# Side-chain swaps in an antibody Fv modelled against a DUF1036 protein

The starting design was an antibody Fv modelled with both variable domains against a DUF1036 domain-containing protein from Vulcanimicrobiota bacterium.

Target sequence: MKLGLITALAALVLGASLYPSPAAAAFTVCNSTTYGVVNVAYAVTWRDSNNQPYGESQGWWAIDPDTCKIILKNDISAYTVYIYAFANSDPTNRWWGGTNNYCLDPHLKFLYHGDAMDAPCNAGKSFGMRYIDTGSQSTYTYYLYN

Starting Fv: VH: EVKLHQSGAELVNPGASVKISCKAPGYDVTRFYVEWVKQRPGHGLEWIGEILSYYGIINYNEKFKDKATFTADTSSNTAYMQLSSLTSDDSAVYYCAKNSFDYWGQGTTVTVSS VL: DIELTQSPSSMYASLGERVTITCKASQDIQNWLNWFQQKPGKSPKTLIYHAAMLDDGVPSRFSGSGSGQDYSLIISSLEFEDMGIYYCLQSDDTSYTFGGGTKLELK

Modelled complex:
């Protein structure tokens, strides 16, 4: 919408920018599945002012049934967002992904910068990830379901 | 198969320092986590820490933060662990590993003389 | 620090026998437990990650189970090449911790 006018400057809006308010600029994943705890990783790509591509991947967040977690605490409006998730109860058969390959670490918690986009992966292993259409919003909530 | 190559065995005096190298031919060693692990007979494996040099990320196991120092050299494409102020407790086999233990080096035996 | 207690510390088993090795964590590690095999004179090799996920190229006789604080590595039918030392590792905390190891010997 147009927060530009509400102009975060002097008005009440400034309070939001000074306080940790992840809901205002975050990517959130909710576990609405019946499979128990779900582990989630993200990958994001963006371009800098010179149109050069960058990427990042990070995991893993364990999300309890019927709860949500913020997995990226940034304004995501400039990001292309991808996820991969799997259920603790049945990792082989209960996973959420897609056809967009990025590098994740299946063994340990991780944070990969630039090398998230390597093909073949220099760090981690290649996973087919699910594209999330955030509509270029600065904040977004994605729901995992059966 | 990824092969990590470590420097050879070291026999050193107490109080000295030693520097172990780790290479991954065909890969940029600064762009993945290099893990360092200690193995003593009867004590199993101990995680020393990790470095992701390209992004300036270094994490030490608190137990080893005053013992070990990690570096990497972009021009030689080599990661290093330096162990300082050596004692007999530092006599061990030391491993490097890639991608949080996906691939391991062959190990470097360090023996601290009495 | 998260402590891992492996049991047994060593054992003998016959070819074809079902072998179970356990690893108990001092707190819930949310299935972030890996199993490694170290054959004599060799570096460790990953067998299982995230409690139950078989790593690429690992024989199907290996499996992992457990949750919370209690985890197991299972070899359904022991083969000669399975001799060696087995380690668990927790990766729930960024300060990783290995178990003490289990030496598996034939006969």
């Amino acid at each position: 919408m147009k927060l530009g006018l509400i102009t975060a400057l002097a008005a009440l809006v400034l309070g939001a920018s000074l306080y940790p308010s992840p809901a205002a600029a975050a990517f959130t994943v909710c576990n609405s599945t019946t499979y128990g705890v779900v582990n989630v990783a993200y990958a994001v790509t963006w371009r800098d002012s010179n149109n050069q591509p960058y990427g990042e991947s990070q995991g893993w967040w364990a999300i309890d049934p019927d709860t949500c977690k913020i997995i990226l605490k940034n304004d995501i409006s400039a990001y292309t967002v991808y996820i991969y998730a799997f259920a603790n109860s049945d990792p082989t058969n209960r996973w959420w992904g897609g056809t967009n390959n990025y590098c994740l670490d299946p063994h340990l918690k991780f944070l990969y910068h630039g090398d998230a986009m390597d093909a073949p992966c220099n760090a981690g292993k290649s996973f087919g990830m699910r594209y999330i259409d955030t509509g270029s919003q600065s904040t977004y909530t994605y729901y995992l379901y059966n | 198969e990824v092969k990590l190559h470590q420097s050879g065995a070291e026999l050193v005096n107490p109080g000295a320092s030693v520097k172990i190298s780790c290479k991954a031919p065909g890969y940029d060693v600064t762009r993945f986590y290099v893990e360092w692990v200690k193995q003593r007979p009867g004590h199993g494996l101990e995680w020393i820490g990790e470095i992701l040099s390209y992004y300036g990320i270094i994490n030490y196991n608190e137990k080893f933060k005053d013992k070990a120092t990690f570096t990497a050299d972009t021009s030689s494409n080599t990661a290093y662990m330096q162990l300082s102020s050596l004692t007999s407790d530092d006599s061990a086999v030391y491993y490097c590993a890639k991608n949080s233990f996906d691939y391991w080096g062959q190990g470097t035996t360090v023996t601290v003389s009495s | 620090d998260i402590e891992l207690t492996q049991s047994p510390s060593s054992m003998y088993a016959s070819l074809g026998e079902r072998v179970t090795i356990t690893c108990k964590a001092s707190q819930d590690i949310q299935n972030w437990l890996n199993w490694f095999q170290q054959k004599p004179g060799k570096s460790p090799k990953t067998l299982i990650y995230h409690a139950a996920m078989l790593d690429d190229g690992v024989p199907s006789r290996f499996s992992g189970s457990g949750s919370g604080q209690d985890y197991s590595l299972i070899i359904s039918s022991l083969e000669f090449e399975d001799m060696g030392i087995y380690y668990c590792l927790q990766s729930d905390d960024t300060s990783y911790t290995f178990g003490g190891g289990t030496k598996l010997e034939l006969k």

Binder residues carry H: (heavy) or L: (light) and are numbered sequentially along each chain, while target residues have no prefix. Every structure and binding outcome here came from computation, not experiment.

CDR-H3 and the light chain gathered around His107 and Leu108, with L:Trp32 touching both and also Trp60. Light-chain aspartates formed salt bridges with Lys109 and Lys125, while CDR-H1 and CDR-H2 reached His113, Asp115 and Asn122.

## 1. H:Y27P/H:Y33T/L:N31S

The predicted effect of H:Y27P/H:Y33T/L:N31S on affinity was strongly detrimental. Originally, H:Tyr27 rested against Asn122, H:Tyr33 grazed Leu111 and L:Asn31 met Asn88. The variant could not be placed reliably, so its contacts were unknown and no single swap could be blamed.

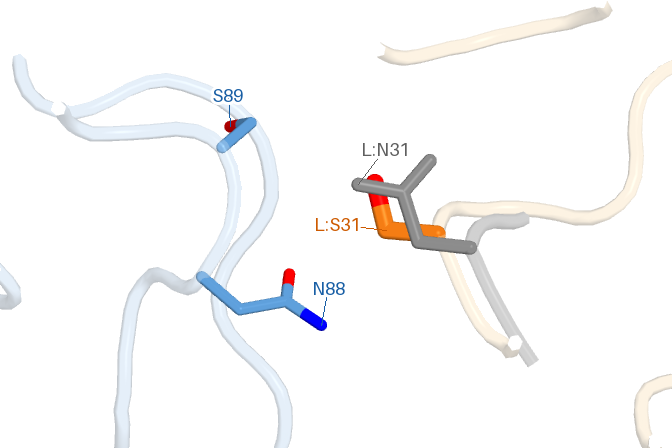
L:N31S near Asn88 and Ser89, with the old side chain gray, the new one orange and target residues blue. The close-ups each come from a single predicted structure, whose polar contacts are dashed; the text goes by what most predictions agree on, which may be fewer bonds.

## 2. L:W32H/L:N34H/L:L89I

For modelled target binding, L:W32H/L:N34H/L:L89I was highly detrimental. Beforehand, L:Trp32 covered Trp60, His107 and Leu108, L:Asn34 hydrogen-bonded to the His107 backbone, and L:Leu89 brushed Leu108. No dependable pose emerged. Histidine offers less surface than tryptophan, which may have contributed.

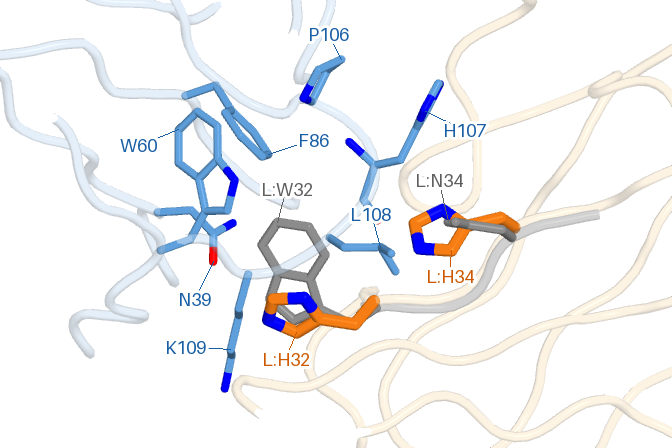
L:W32H/L:N34H laid onto the earlier pose, beside Trp60, His107 and Leu108.

## 3. H:Y33F/L:W32I

Compared with the running best, H:Y33F/L:W32I produced looser predicted binding. It removed a hydroxyl from a residue scarcely touching Leu111 and replaced the indole beside Trp60 and His107. The new pose was uncertain, but branched isoleucine may substitute poorly for a flat ring among aromatic neighbours.

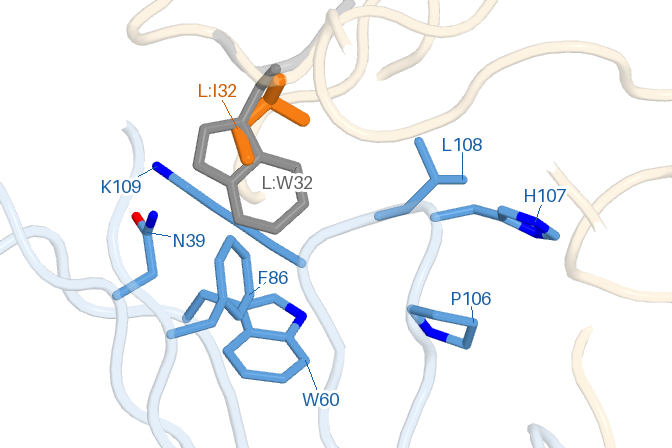
L:W32I laid onto the earlier pose, near Trp60, Phe86 and His107.

## 4. H:K98T/L:W32E

The expected effect of H:K98T/L:W32E on affinity was severely detrimental. H:Lys98 in CDR-H3 had hydrogen-bonded to the Asn122 backbone. Threonine might not reach that far, and glutamate would put a charge in the largely aromatic site of L:Trp32. Without a trustworthy pose, both explanations remained inferences.

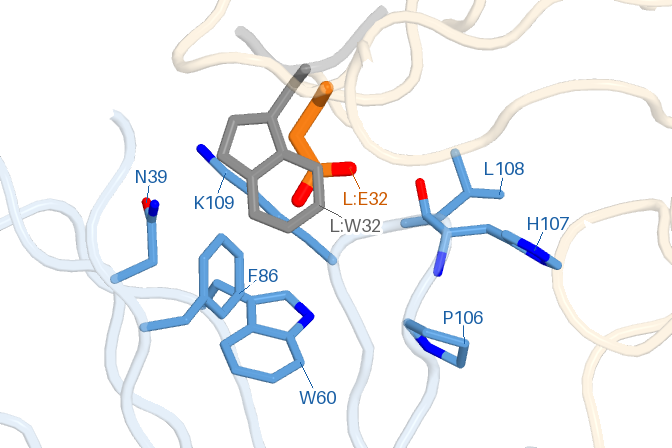
L:W32E laid onto the earlier pose, facing Trp60, His107 and Leu108.

## 5. H:Y33N

As far as computed binding went, H:Y33N was highly beneficial. This CDR-H1 position only grazed Leu111, both before and after. Elsewhere, H:Asn99 gained packing against Tyr112, while H:Ser100 lost a hydrogen bond to Asp105 and L:Trp32 lost its packing with Leu108. Removing a bulky ring may have let the loops settle differently, although the contacts did not explain so large a gain. This variant became the running best.

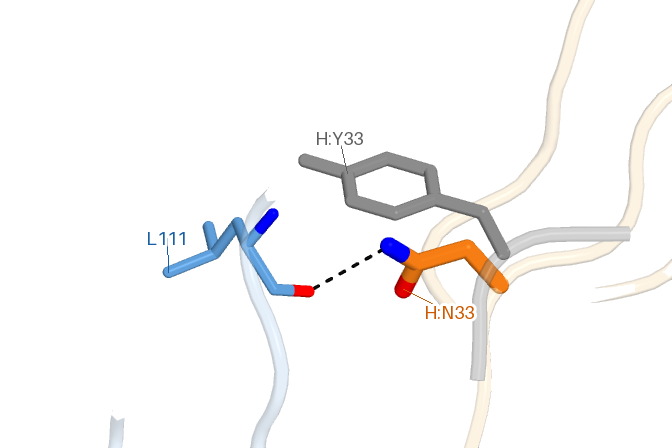
H:Y33N beside Leu111, with the earlier binder laid onto the variant's pose.

## 6. H:L52F/H:D102S/L:Y49R

Against the new running best, H:L52F/H:D102S/L:Y49R gave much looser modelled binding. The pose shifted, and H:Phe52 met Ala123 whereas leucine had skimmed Leu111. H:Ser102 hydrogen-bonded to His107, replacing the aspartate's faint contact with Gly124. In the framework, L:Arg49 kept the tyrosine's packing with Pro106 and His107 and bonded to the Pro106 backbone.

However, H:Tyr54 lost its contact with His113, H:Tyr55 with Glu56 and H:Asn99 with Tyr112. These losses plausibly outweighed the new bonds.

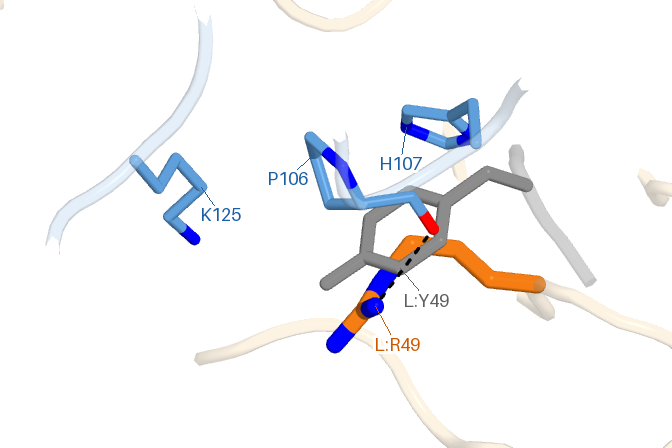
L:Y49R with Pro106, His107 and Lys125.

## 7. L:D92S

The computed effect of L:D92S on affinity was strongly detrimental. In the running best, L:Asp92 of CDR-L3 hydrogen-bonded to Lys109 through its own backbone, and the variant had no reliable placement. Serine could in principle keep that bond, so the contact alone did not explain the loss. Negative charge near the lysine may have mattered.

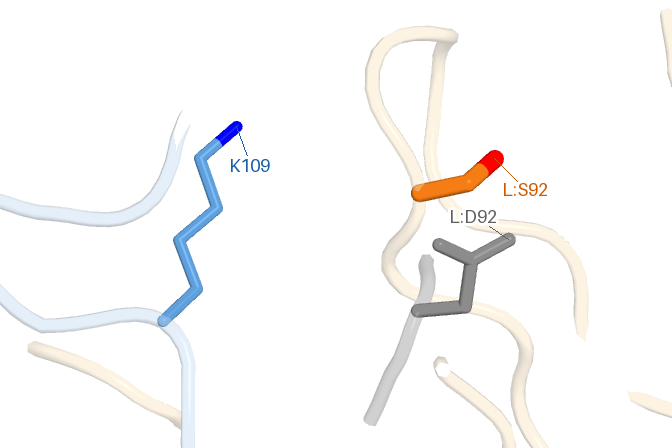
L:D92S next to Lys109.

## 8. H:R31E

For predicted target binding, H:R31E was detrimental. H:Arg31 in CDR-H1 had formed salt bridges with Asp115 and Asp118 and a hydrogen bond to the Gly114 backbone. Glutamate instead lay against Asp115, bringing like charges together. Giving up those polar bonds without forming replacements probably caused the decline in this background.

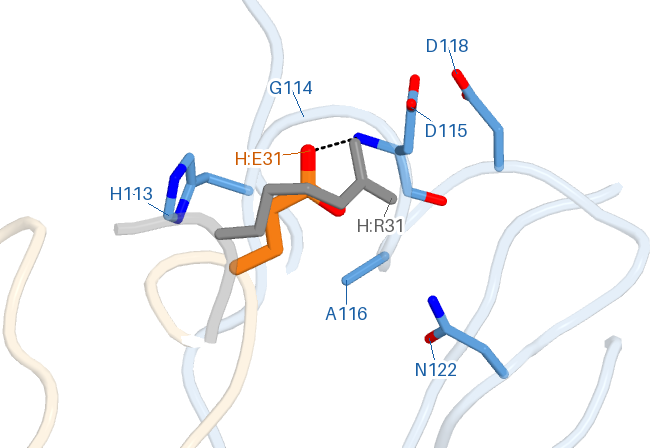
H:R31E among Gly114, Asp115 and Asp118.

## 9. H:L52N/L:Q30N/L:T94D

Relative to the running best, H:L52N/L:Q30N/L:T94D produced tighter predicted binding. L:Asp94 in CDR-L3 formed a salt bridge with Lys109, where threonine had made no steady contact. H:Asn52 still only grazed Leu111, and L:Asn30 retained the bond from its backbone to Asn88. H:Tyr27 also gained a hydrogen bond to Asp115. The salt bridge was a plausible contributor, though it was not tested alone. All three swaps were carried forward.

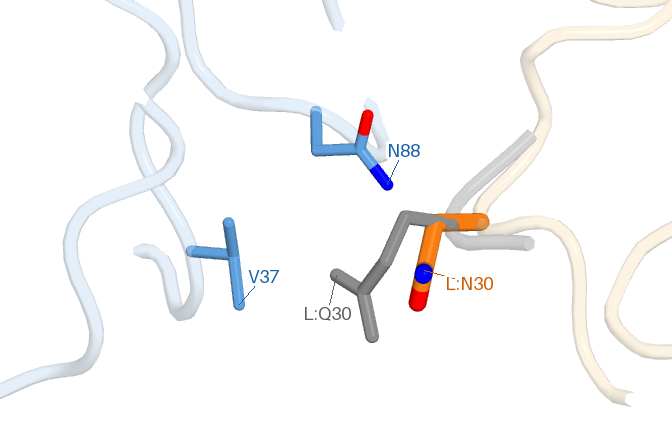
L:Q30N near Val37 and Asn88.

## 10. H:Y54T

The modelled effect of H:Y54T on affinity was sharply detrimental. The CDR-H2 tyrosine had packed against His113, which threonine hardly reached. The H:Tyr27 bond to Asp115 and the L:Asp94 salt bridge also disappeared, and new CDR-H3 hydrogen bonds did not compensate. The ring probably helped to steady the wider interface.

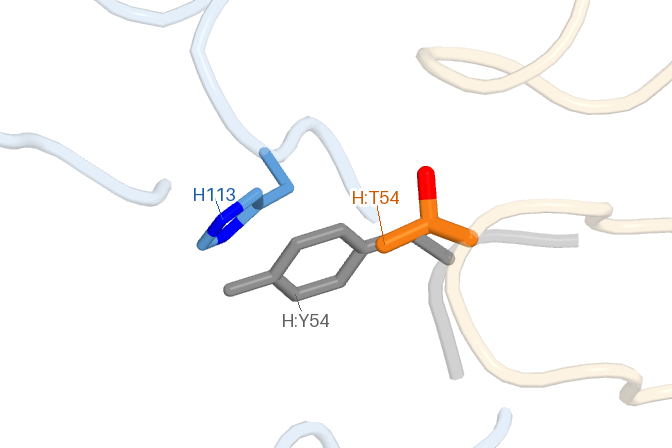
H:Y54T beside His113.

## 11. H:R31E/L:D55E

In terms of expected binding, H:R31E/L:D55E was beneficial. H:Glu31 gave up the arginine's salt bridges and again sat near the like charge of Asp115. This time, however, it hydrogen-bonded to the backbones of Asp115 and Ala116, and its main chain paired with that of His113. In CDR-L2, the longer L:Glu55 kept the Lys125 salt bridge and added a hydrogen bond to His107. H:Phe32 gained packing against Tyr112.

Both swaps were kept. The contrast with variant 8 could reflect L:D55E, the swaps inherited from variant 9, or both.

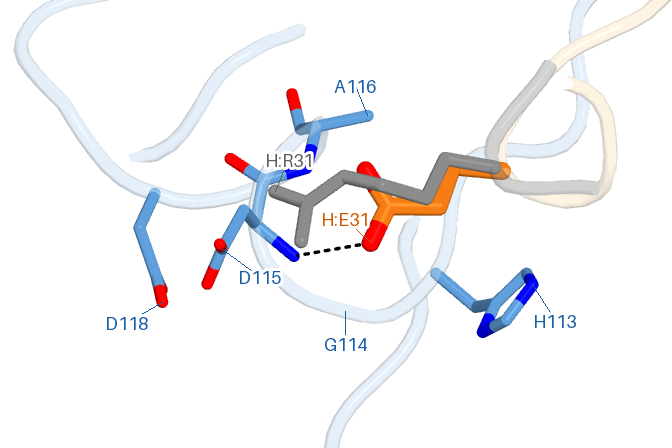
H:R31E with His113, Asp115 and Ala116.

## 12. H:E31K/L:N31V/L:D94T

Compared with the running best, H:E31K/L:N31V/L:D94T gave far looser computed binding. H:Lys31 touched Asp115 but made neither a salt bridge nor the glutamate's hydrogen bonds. L:Val31 merely leaned on Asn88, whose backbone the asparagine had bonded, and L:Thr94 lost the Lys109 salt bridge. Despite new light-chain hydrogen bonds elsewhere, these combined losses probably drove the decline.

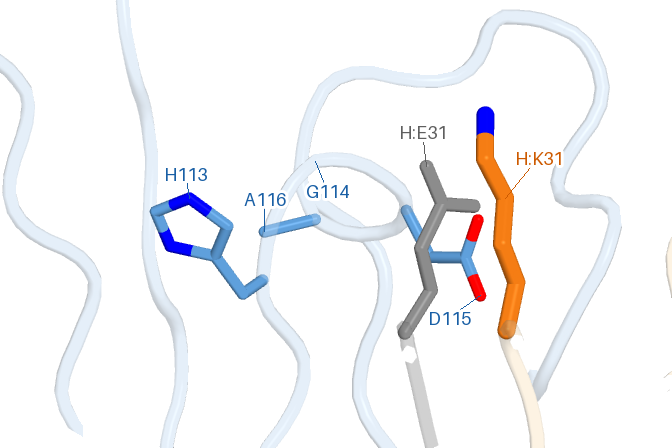
H:E31K near His113, Asp115 and Ala116.

## 13. H:N52L/L:W32F/L:E55D

The predicted effect of H:N52L/L:W32F/L:E55D on affinity was heavily detrimental. H:Asn52 had by now acquired a hydrogen bond to the Leu111 backbone, whereas leucine made no lasting contact. L:Phe32 retained Asn39 and Trp60 but lost the tryptophan's reach to Phe86 and His107. L:Asp55 held Lys125 without bonding to His107, and H:Glu31 lost contacts with His113 and Asp115. Each swap may have contributed.

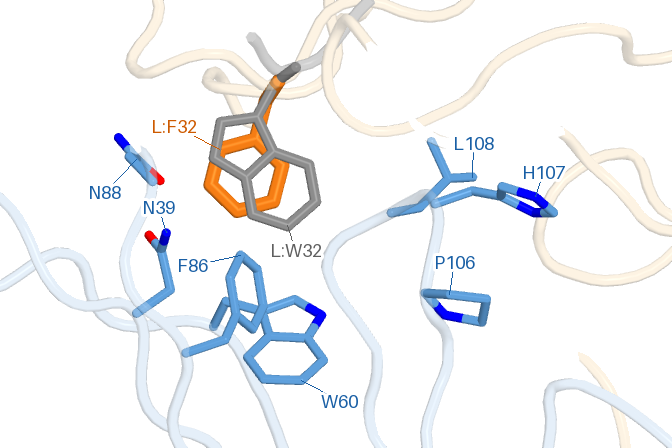
L:W32F among Asn39, Trp60, Phe86 and His107.

## 14. H:S100Q

As far as modelled binding went, H:S100Q was detrimental. Glutamine preserved the CDR-H3 serine's main-chain bond to Asp105 and its contact with His107. It added packing against Asp105 and Gly124 and a hydrogen bond to the Gly124 backbone. These gains did not explain the outcome, though confining a larger, flexible side chain may have carried a cost.

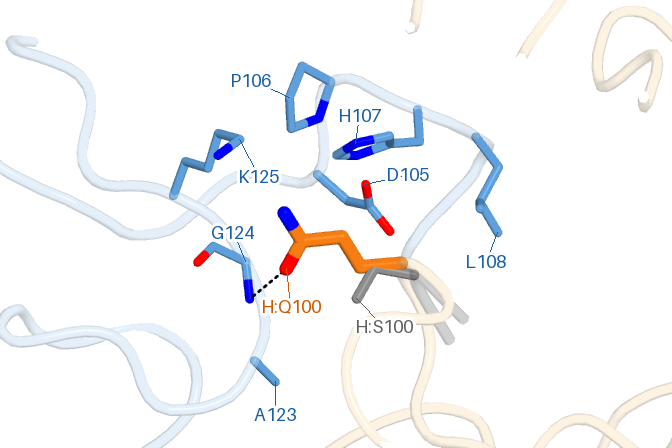
H:S100Q with Asp105, His107 and Gly124.

## The final design and what the target favors

Variant 11 was the overall best, with far better predicted binding than the start and a confidently modelled interface. It carried H:R31E/H:Y33N/H:L52N and L:Q30N/L:D55E/L:T94D.

Final Fv: VH: EVKLHQSGAELVNPGASVKISCKAPGYDVTEFNVEWVKQRPGHGLEWIGEINSYYGIINYNEKFKDKATFTADTSSNTAYMQLSSLTSDDSAVYYCAKNSFDYWGQGTTVTVSS VL: DIELTQSPSSMYASLGERVTITCKASQDINNWLNWFQQKPGKSPKTLIYHAAMLEDGVPSRFSGSGSGQDYSLIISSLEFEDMGIYYCLQSDDDSYTFGGGTKLELK

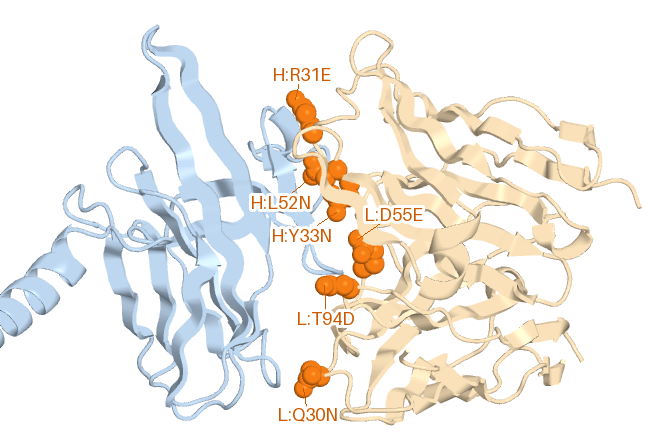
The whole final complex, with the target pale blue, the binder pale orange and side chains that differ from the start as orange spheres.

The predictions favored aromatic packing at two sites: H:Tyr54 against His113, and L:Trp32 across Asn39, Trp60, Phe86 and His107. Every variant replacing that tryptophan fared worse, although each included other swaps. H:Phe101 and L:Tyr96 covered Leu108 but were never varied.

They also favored light-chain acids facing the target's lysines, with L:Asp92 and L:Asp94 near Lys109, and L:Glu55 and L:Asp56 at Lys125. Compact polar side chains suited the heavy chain at H:Asn33, the clearest single improvement, and at H:Ser100. H:Glu31 was part of an improvement only when it bonded to the target backbone, so charge alone was a poor guide there.

The predictions argued against shrinking L:Trp32 or H:Tyr54, removing acids near Lys109, enlarging H:Ser100 to glutamine, or gaining local bonds at the expense of packing against Tyr112 and His113.